# Fitting a nanobody to the helix and strand surface of RimP

The surface covered by the binder in this study lay where helices meet β-strands in RimP, a ribosome maturation factor from Streptococcus pneumoniae serotype 4. The binder was a nanobody of 126 residues.

Target sequence: MDAIATIVELVREVVEPVIEAPFELVDIEYGKIGSDMILSIFVDKPEGITLNDTADLTEIISPVLDTIKPDPFPEQYFLEITSPGLERPLKTKDAVAGAVGKYIHVGLYQAIDKQKVFEGTLLAFEEDELTMEYMDKTRKKTVQIPYSLVSKARLAVKL

Starting nanobody sequence: EVQLVESGGGLVQPGGSLRLSCAASGRTSGLHLQAWYRQAPGKGRELVAGILGFGSTNYADSVKGRFTISRDNAKNTLYLQMNSLRPEDTAVYYCAASHLLRKGPGTIPESLYSYWGQGTLVTVSS

Predicted complex (target, then binder):
């Protein structure tokens, strides 16, 4: 097992329970920026995260990280609580369901209609199937995508 | 997002004192790392003093016992009290801050400070 993946799993186990509505845990990353280890915890809420929100969450999350025994962190690290920005990853079924009506990007394990990437409006997510509307040149088309084929999903910016 | 504005620099004789202030505005909640850096003419920027969170501070060896870093959270203001000033303290002094929180022992790399002030000049000369 990847040491980084193990740390992220341990962090998720203690952090996810303390992040309560209206907040949503979006993602956890642990890695180097330059020579420094950064643990980034991405959070959001429906009306957008504020800096007071991230400060409050830091006070809640920082002590919880110290409860992980034995200490999984091999060296000094820096904790960051932040928002994911405009192209938020959609890593769970609940996240995909919450993106109904929004412009999204979906990558697939296997092609559908000879395409492995679809970008468009998520019209529905029902019975583990995405219905997306996208533009093929000048025509609108619809595709149904089983969630099991989704390798990557994120919010996207329609230009 | 965060604006830092230094003040209090000036000309002072050796042995004198100055107090620098750094007022923070904007996204000031959760500025866990705060520091003073300085840059003398022709030299690189160096750490002077830092607040590392939860009452922890550090100082460069060259200023220990002479300089004191402090913070007034109600005013969102970082201070540097500089006593027994020497000509080698002549530099532009910069306020720096970050929302990052240090976990574990060690030093804070300069590159992790996200916000910097414009600097205030301190000249120590007879």
């Amino acid at each position: 097992m990847d040491a980084i993946a193990t740390i992220v799993e341990l962090v998720r186990e203690v952090v996810e329970p303390v992040i309560e509505a209206p907040f949503e845990l979006v993602d956890i990353e642990y890695g180097k920026i330059g020579s420094d280890m950064i643990l980034s915890i991405f959070v959001d809420k429906p009306e957008g995260i504020t800096l007071n929100d991230t400060a409050d969450l830091t006070e809640i999350i920082s002590p919880v990280l110290d409860t992980i025994k034995p200490d999984p962190f091999p060296e000094q690290y820096f904790l960051e609580i932040t928002s994911p920005g405009l192209e938020r990853p959609l890593k769970t079924k609940d996240a995909v369901a919450g993106a109904v009506g929004k412009y999204i990007h979906v990558g697939l394990y296997q092609a559908i209609d000879k395409q492995k990437v679809f970008e468009g409006t998520l019209l529905a997510f029902e019975e583990d199937e995405l219905t997306m509307e996208y533009m093929d040149k000048t025509r609108k088309k619809t595709v149904q995508i089983p969630y099991s084929l989704v390798s990557k999903a994120r919010l996207a910016v329609k230009l | 997002e965060v604006q830092l504005v230094e003040s209090g620099g000036g000309l002072v004789q050796p042995g004198g004192s100055l107090r620098l202030s750094c007022a923070a505005s904007g996204r000031t909640s959760g500025l866990h790392l705060q520091a003073w850096y300085r840059q003398a003419p022709g030299k690189g920027r160096e750490l002077v003093a830092g607040i590392l969170g939860f009452g922890s501070t550090n100082y460069a060896d060259s200023v220990k016992g002479r300089f004191t870093i402090s913070r007034d959270n109600a005013k969102n203001t970082l201070y540097l009290q500089m006593n027994s000033l020497r000509p080698e303290d002549t530099a532009v002094y910069y306020c720096a801050a970050s929302h990052l929180l240090r976990k574990g022992p060690g030093t804070i790399p300069e590159s992790l400070y996200s916000y910097w002030g414009q600097g205030t000049l301190v000249t120590v000369s007879s």

Residues were numbered sequentially along each chain, not by an antibody scheme. The helical part of the target site comprised L51, N52, A55, T58, E59, S62 and D66. The strands supplied D36, I38, Y77, F78, L79 and E80, and a loop supplied Q76.

All structures and outcomes here came from computational prediction of the interface, and none from experiment. Each mutant was made from, and compared with, the best design up to that point, called the current lead.

## Side chains in CDR1 and CDR3

The nanobody substitutions G30W in CDR1 and K103M in CDR3 were together computed to be neutral. They added a large aromatic group and removed a positive charge, but neither the starting design nor the mutant could be placed reliably on RimP, so there were no trustworthy contacts to compare.

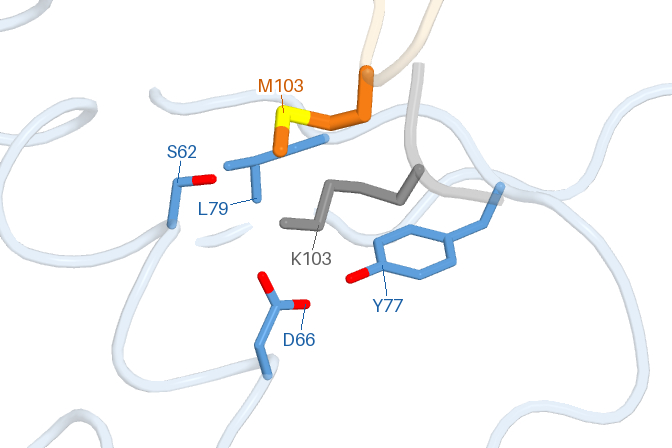
Binder substitution K103M, with the old side chain in gray, the new one in orange, and target residues S62, D66, Y77 and L79 in blue. Each close-up shows one of several predicted models, with close polar atoms joined by dashes; the text goes by what most predictions agree on, which may be fewer bonds.

Pairing S29F with K103R was predicted to be no help. Arginine preserved the charge in CDR3 and phenylalanine added nonpolar bulk to CDR1, yet the binding mode remained undefined.

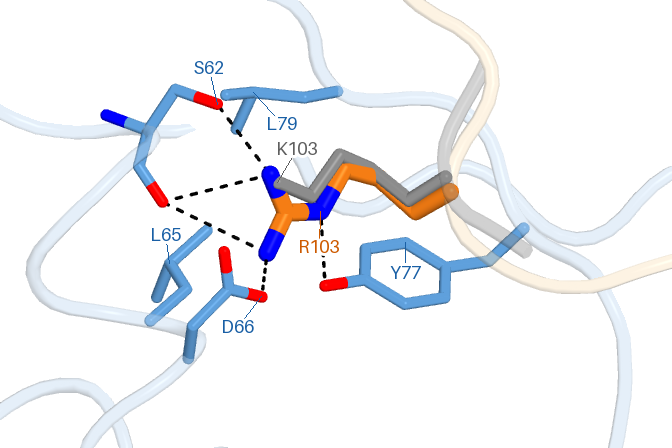
Binder substitution K103R with target residues S62, L65, D66, Y77 and L79.

K103W alone was expected to leave affinity as poor as before. Tryptophan offers a broad face for packing, but no dependable arrangement of the two proteins emerged.

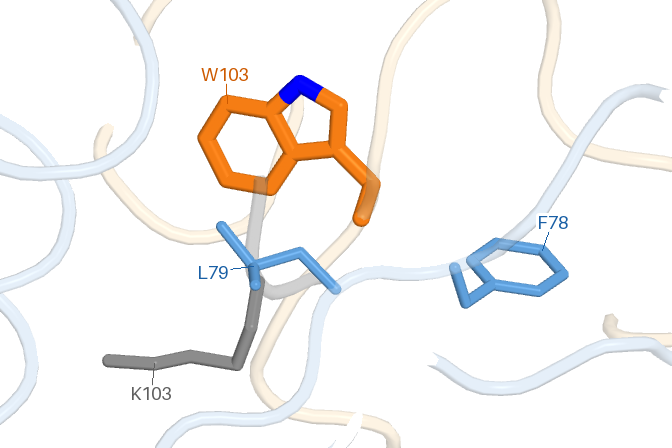
K103W near target F78 and L79, with the old binder superimposed on the new pose.

The double mutant R102V/K103M was computed to be no more favorable than the start. Exchanging adjacent positive charges in CDR3 for hydrophobic groups left the nanobody's position uncertain.

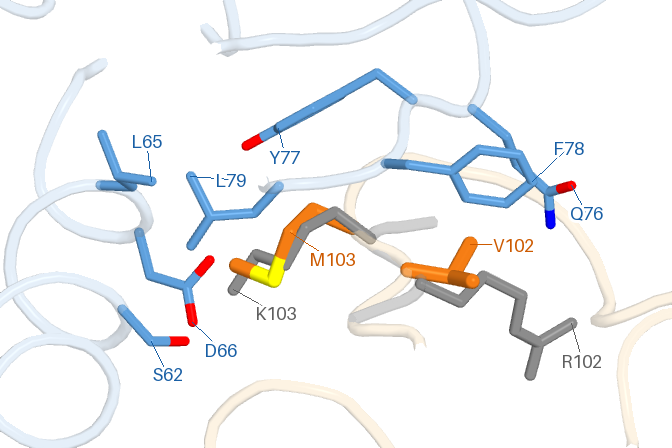
Binder substitutions R102V and K103M with target S62, L65, D66 and Q76 through L79.

For K103N, the predicted effect was again neutral. A short, neutral amide did no more to settle the complex than the long, charged lysine had.

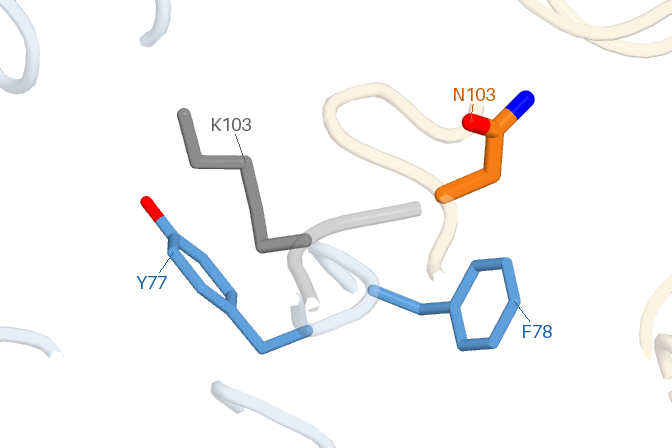
K103N beside target Y77 and F78, with the old binder overlaid on the new pose.

In CDR1, H32T was expected neither to enhance nor to reduce affinity. A small, β-branched alcohol replaced the imidazole ring, and the interface stayed unresolved.

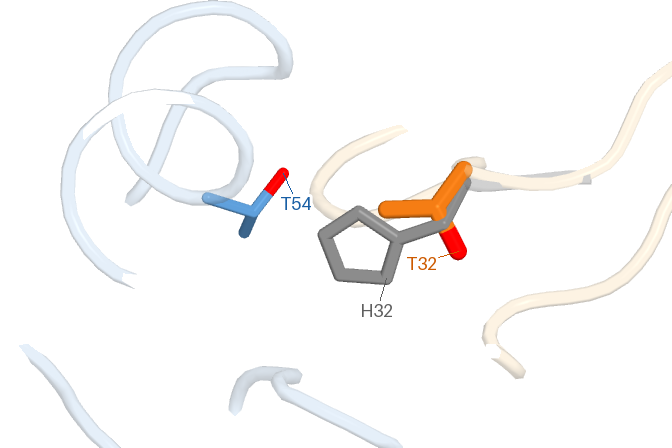
H32T near target T54, with the old binder aligned to the new pose.

K103H was computed to be just as poor as the current lead. Histidine is shorter than lysine and mostly uncharged at neutral pH, but the exchange produced no credible contacts.

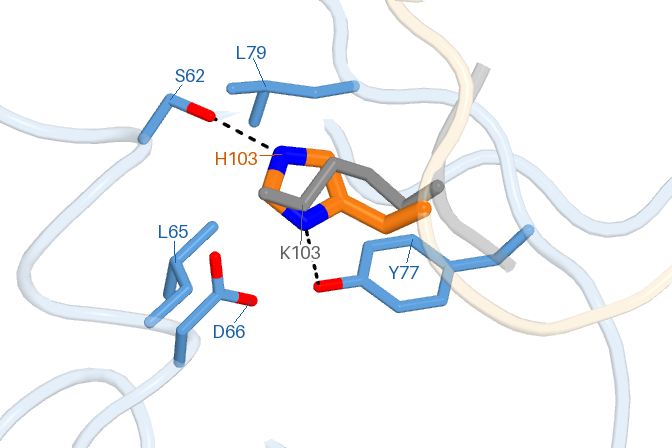
Binder substitution K103H with target S62, L65, D66, Y77 and L79.

## CDR2 and its neighboring loops

S56T in CDR2, combined with T107P in CDR3, was predicted to be harmless, leaving the design about where it had been. Both substitutions tend to restrict local conformation, although the mutant still lacked a well-defined orientation on the target.

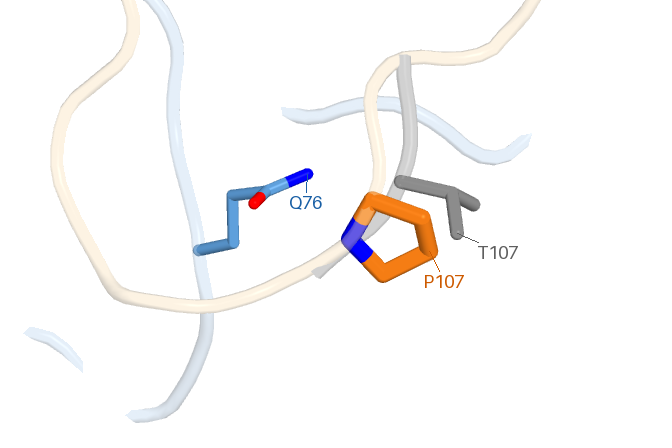
Binder substitution T107P beside target Q76.

K103L brought no expected gain in affinity. Like the other replacements for this lysine, the aliphatic leucine gave no reliable complex, so the preferences of the position could not be read.

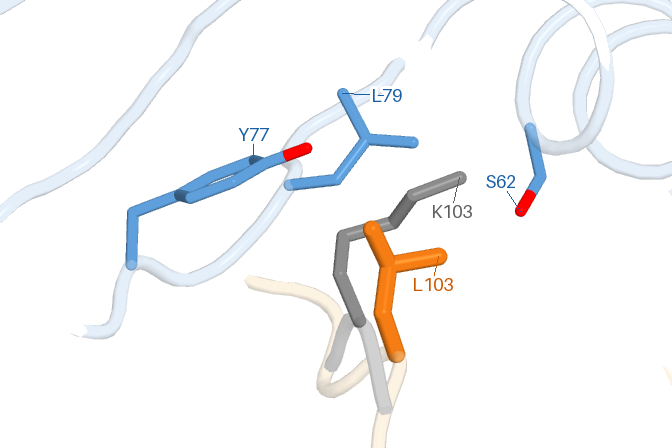
K103L with target S62, Y77 and L79, the old binder superimposed on the new pose.

H32L was computed to be neutral as well. Placement remained doubtful, which suggested that hydrophobicity alone at binder position 32 was insufficient.

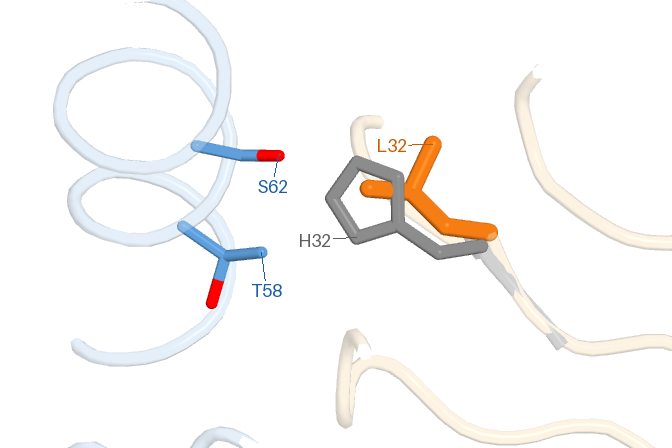
H32L near target T58 and S62, with the old binder overlaid on the new pose.

The combination of L52G in CDR2 and P105G in CDR3 was predicted to be neither helpful nor harmful. Glycine removes bulk and frees the backbone, but the loops found no convincing fit. The starting design remained the current lead.

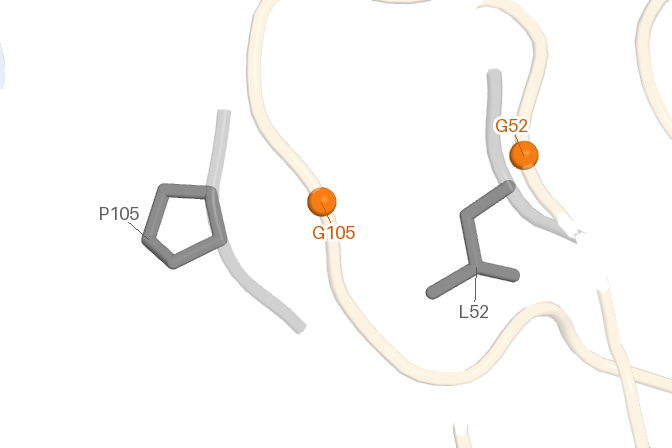
L52G and P105G, with the old binder aligned to the new pose and no target residue near enough to draw.

## Around target T58, Q76 and F78

H32Y in CDR1 and R102Q in CDR3 were together expected to enhance affinity greatly. Where the parent had no settled position, the mutant engaged both parts of the site. Binder Y32 rested against the helical target residue T58, while binder Q102 hydrogen-bonded to target Q76 and lay against target F78.

A tyrosine ring can cover the methyl group of a threonine, and glutamine can both donate and accept hydrogen bonds. Either could have contributed, and this mutant alone could not divide the credit. Both substitutions were carried forward in the current lead.

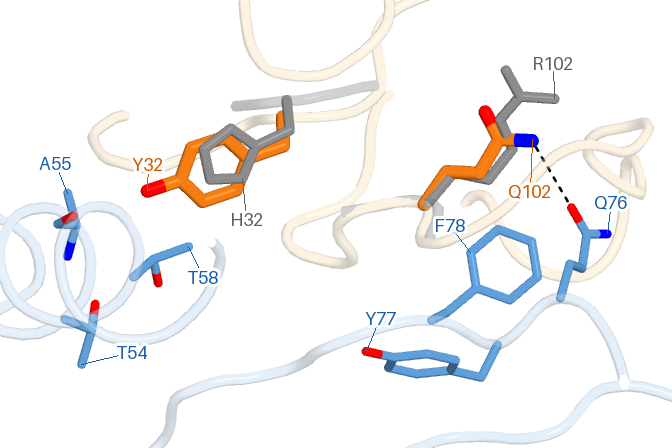
Binder substitutions H32Y and R102Q with target T54, A55, T58, Q76, Y77 and F78.

The CDR3 substitution I108V was computed to be favorable and was retained. Both isoleucine and valine contacted target F78, so the contacts did not explain the gain. Valine keeps the β-branch but is one carbon smaller, and it may have fitted more comfortably beside the aromatic ring.

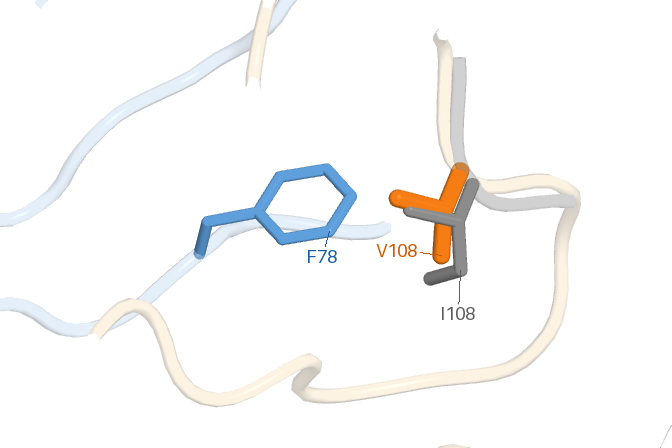
Binder substitution I108V beside target F78.

The reversion Q102R was predicted to be harmless, with no clear benefit. Arginine kept the contact with target F78 but lost the hydrogen bond to Q76, and elsewhere binder S29 came to touch target L51. The hydrogen bond therefore seemed dispensable, at least with V108 present, which pointed to H32Y as the likelier source of the earlier large gain. The current lead kept Q102.

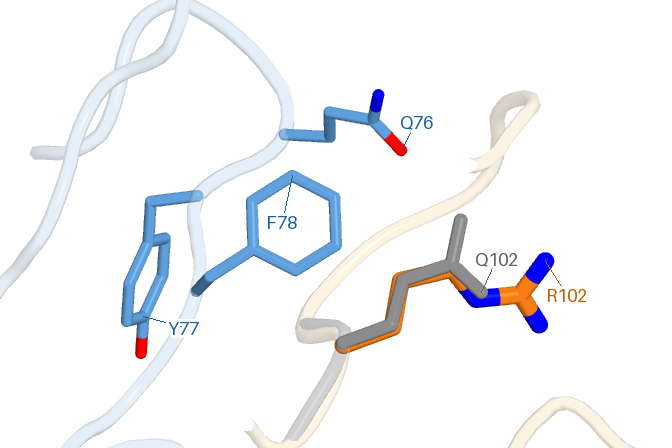
Binder substitution Q102R with target Q76, Y77 and F78.

Made on its own, T107P was expected to leave affinity essentially unchanged. Binder residue 107 hydrogen-bonded to target Q76 through its backbone both before and after. Proline lacks an amide hydrogen but retains a carbonyl oxygen, which probably explained why the bond survived. The substitution was not adopted.

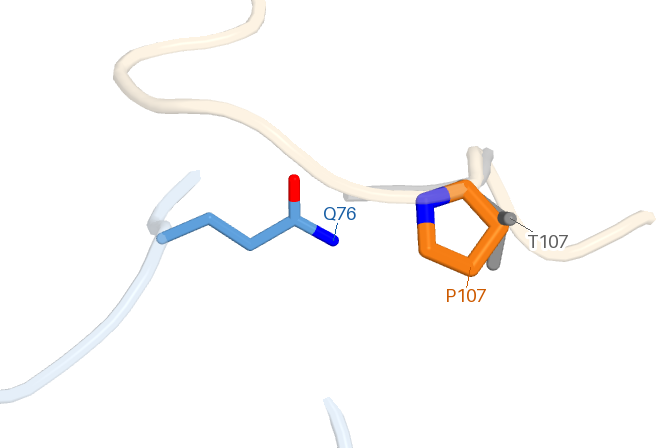
Binder substitution T107P with target Q76.

## CDR1 along the helical surface

S29A was computed to be slightly favorable. The binder's serine had touched target N52 and formed a hydrogen bond with it. Alanine gave up that bond but nestled against both N52 and L51. An exposed hydrogen bond often contributes little because water competes for it, so a small nonpolar contact with the leucine may have been the better trade. A29 joined the current lead.

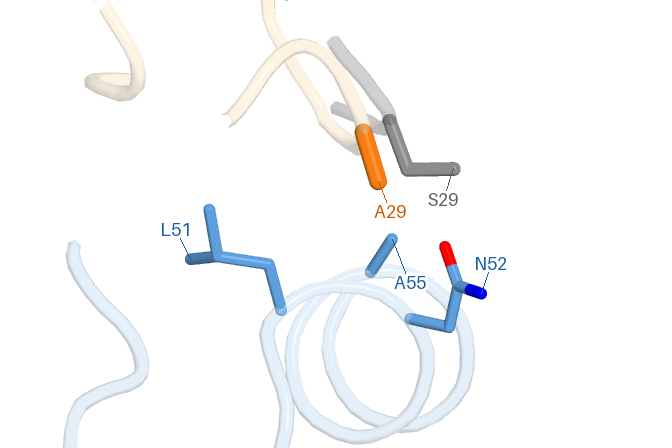
Binder substitution S29A with target L51, N52 and A55.

Y32F together with T107P was predicted to be harmless but no improvement. Binder Y32 had contacted target T58 and hydrogen-bonded to the backbone of A55. Phenylalanine, lacking the hydroxyl, lost that bond while lying against T58 and E59. Binder P107 preserved the backbone bond to target Q76, and binder L101 gained a contact with target T58.

Since T107P had been neutral alone, the result suggested that the ring at position 32 mattered more than its hydroxyl, although the added packing may have offset a loss. Neither substitution was kept.

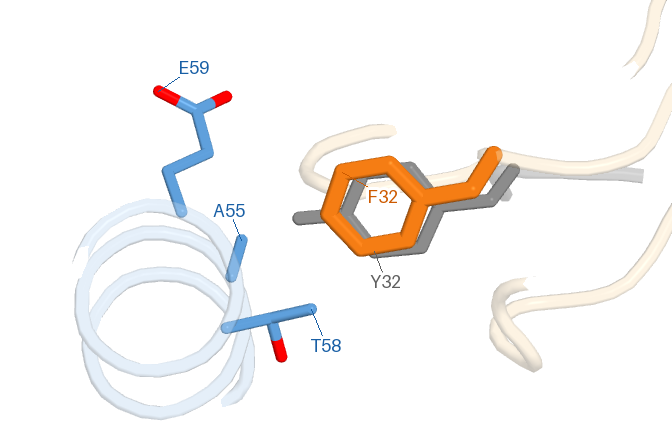
Binder substitution Y32F with target A55, T58 and E59.

## The interface as a whole

The best design carried S29A, H32Y, R102Q and I108V. It was computed to be far more favorable than the start, although its modelled interface was only moderately certain.

Final nanobody sequence: EVQLVESGGGLVQPGGSLRLSCAASGRTAGLYLQAWYRQAPGKGRELVAGILGFGSTNYADSVKGRFTISRDNAKNTLYLQMNSLRPEDTAVYYCAASHLLQKGPGTVPESLYSYWGQGTLVTVSS

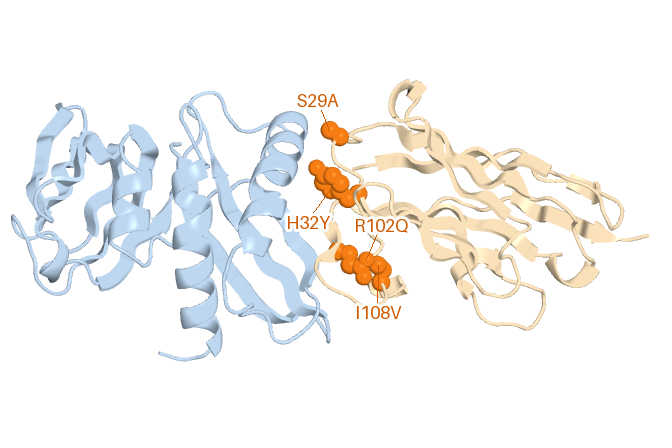
The whole final complex, with the target in pale blue, the binder in pale orange, and the side chains that differ from the start as orange spheres.

On the helical side, the predictions favored a six-membered aromatic ring at binder position 32, set against target T58. Tyrosine and phenylalanine both served, whereas designs with histidine, threonine or leucine there had no reliable binding mode. Alanine was slightly preferred to serine at binder position 29, beside target L51 and N52. Binder R27 and F54 extended this patch by touching target L51 and E59, respectively.

On the strand side, the modelled interface centered on target F78, which was surrounded by binder L33, L100, Q102, V108, P109 and L112. Binder L100 also reached target I38 and E80, while P109 and L112 met target D36. The predictions favored this largely aliphatic enclosure, with valine ahead of isoleucine at position 108, and accepted either glutamine or arginine at 102 and threonine or proline at 107.

CDR3 also paired with the target's main chain, through backbone hydrogen bonds from binder L101 to target L79 and from binder K103 to target Y77. K103 additionally hydrogen-bonded to target S62 and formed a salt bridge with D66. These contacts argued for keeping the lysine, although its replacements had been tested only in designs without a defined interface.

Overall, the predictions favored an aromatic ring on the helix, compact nonpolar side chains around target F78, and a positive charge near target D66. They gave no support to adding bulk at binder positions 29 and 30, making 102 and 103 hydrophobic, or loosening the loops with glycine as ways to establish an interface.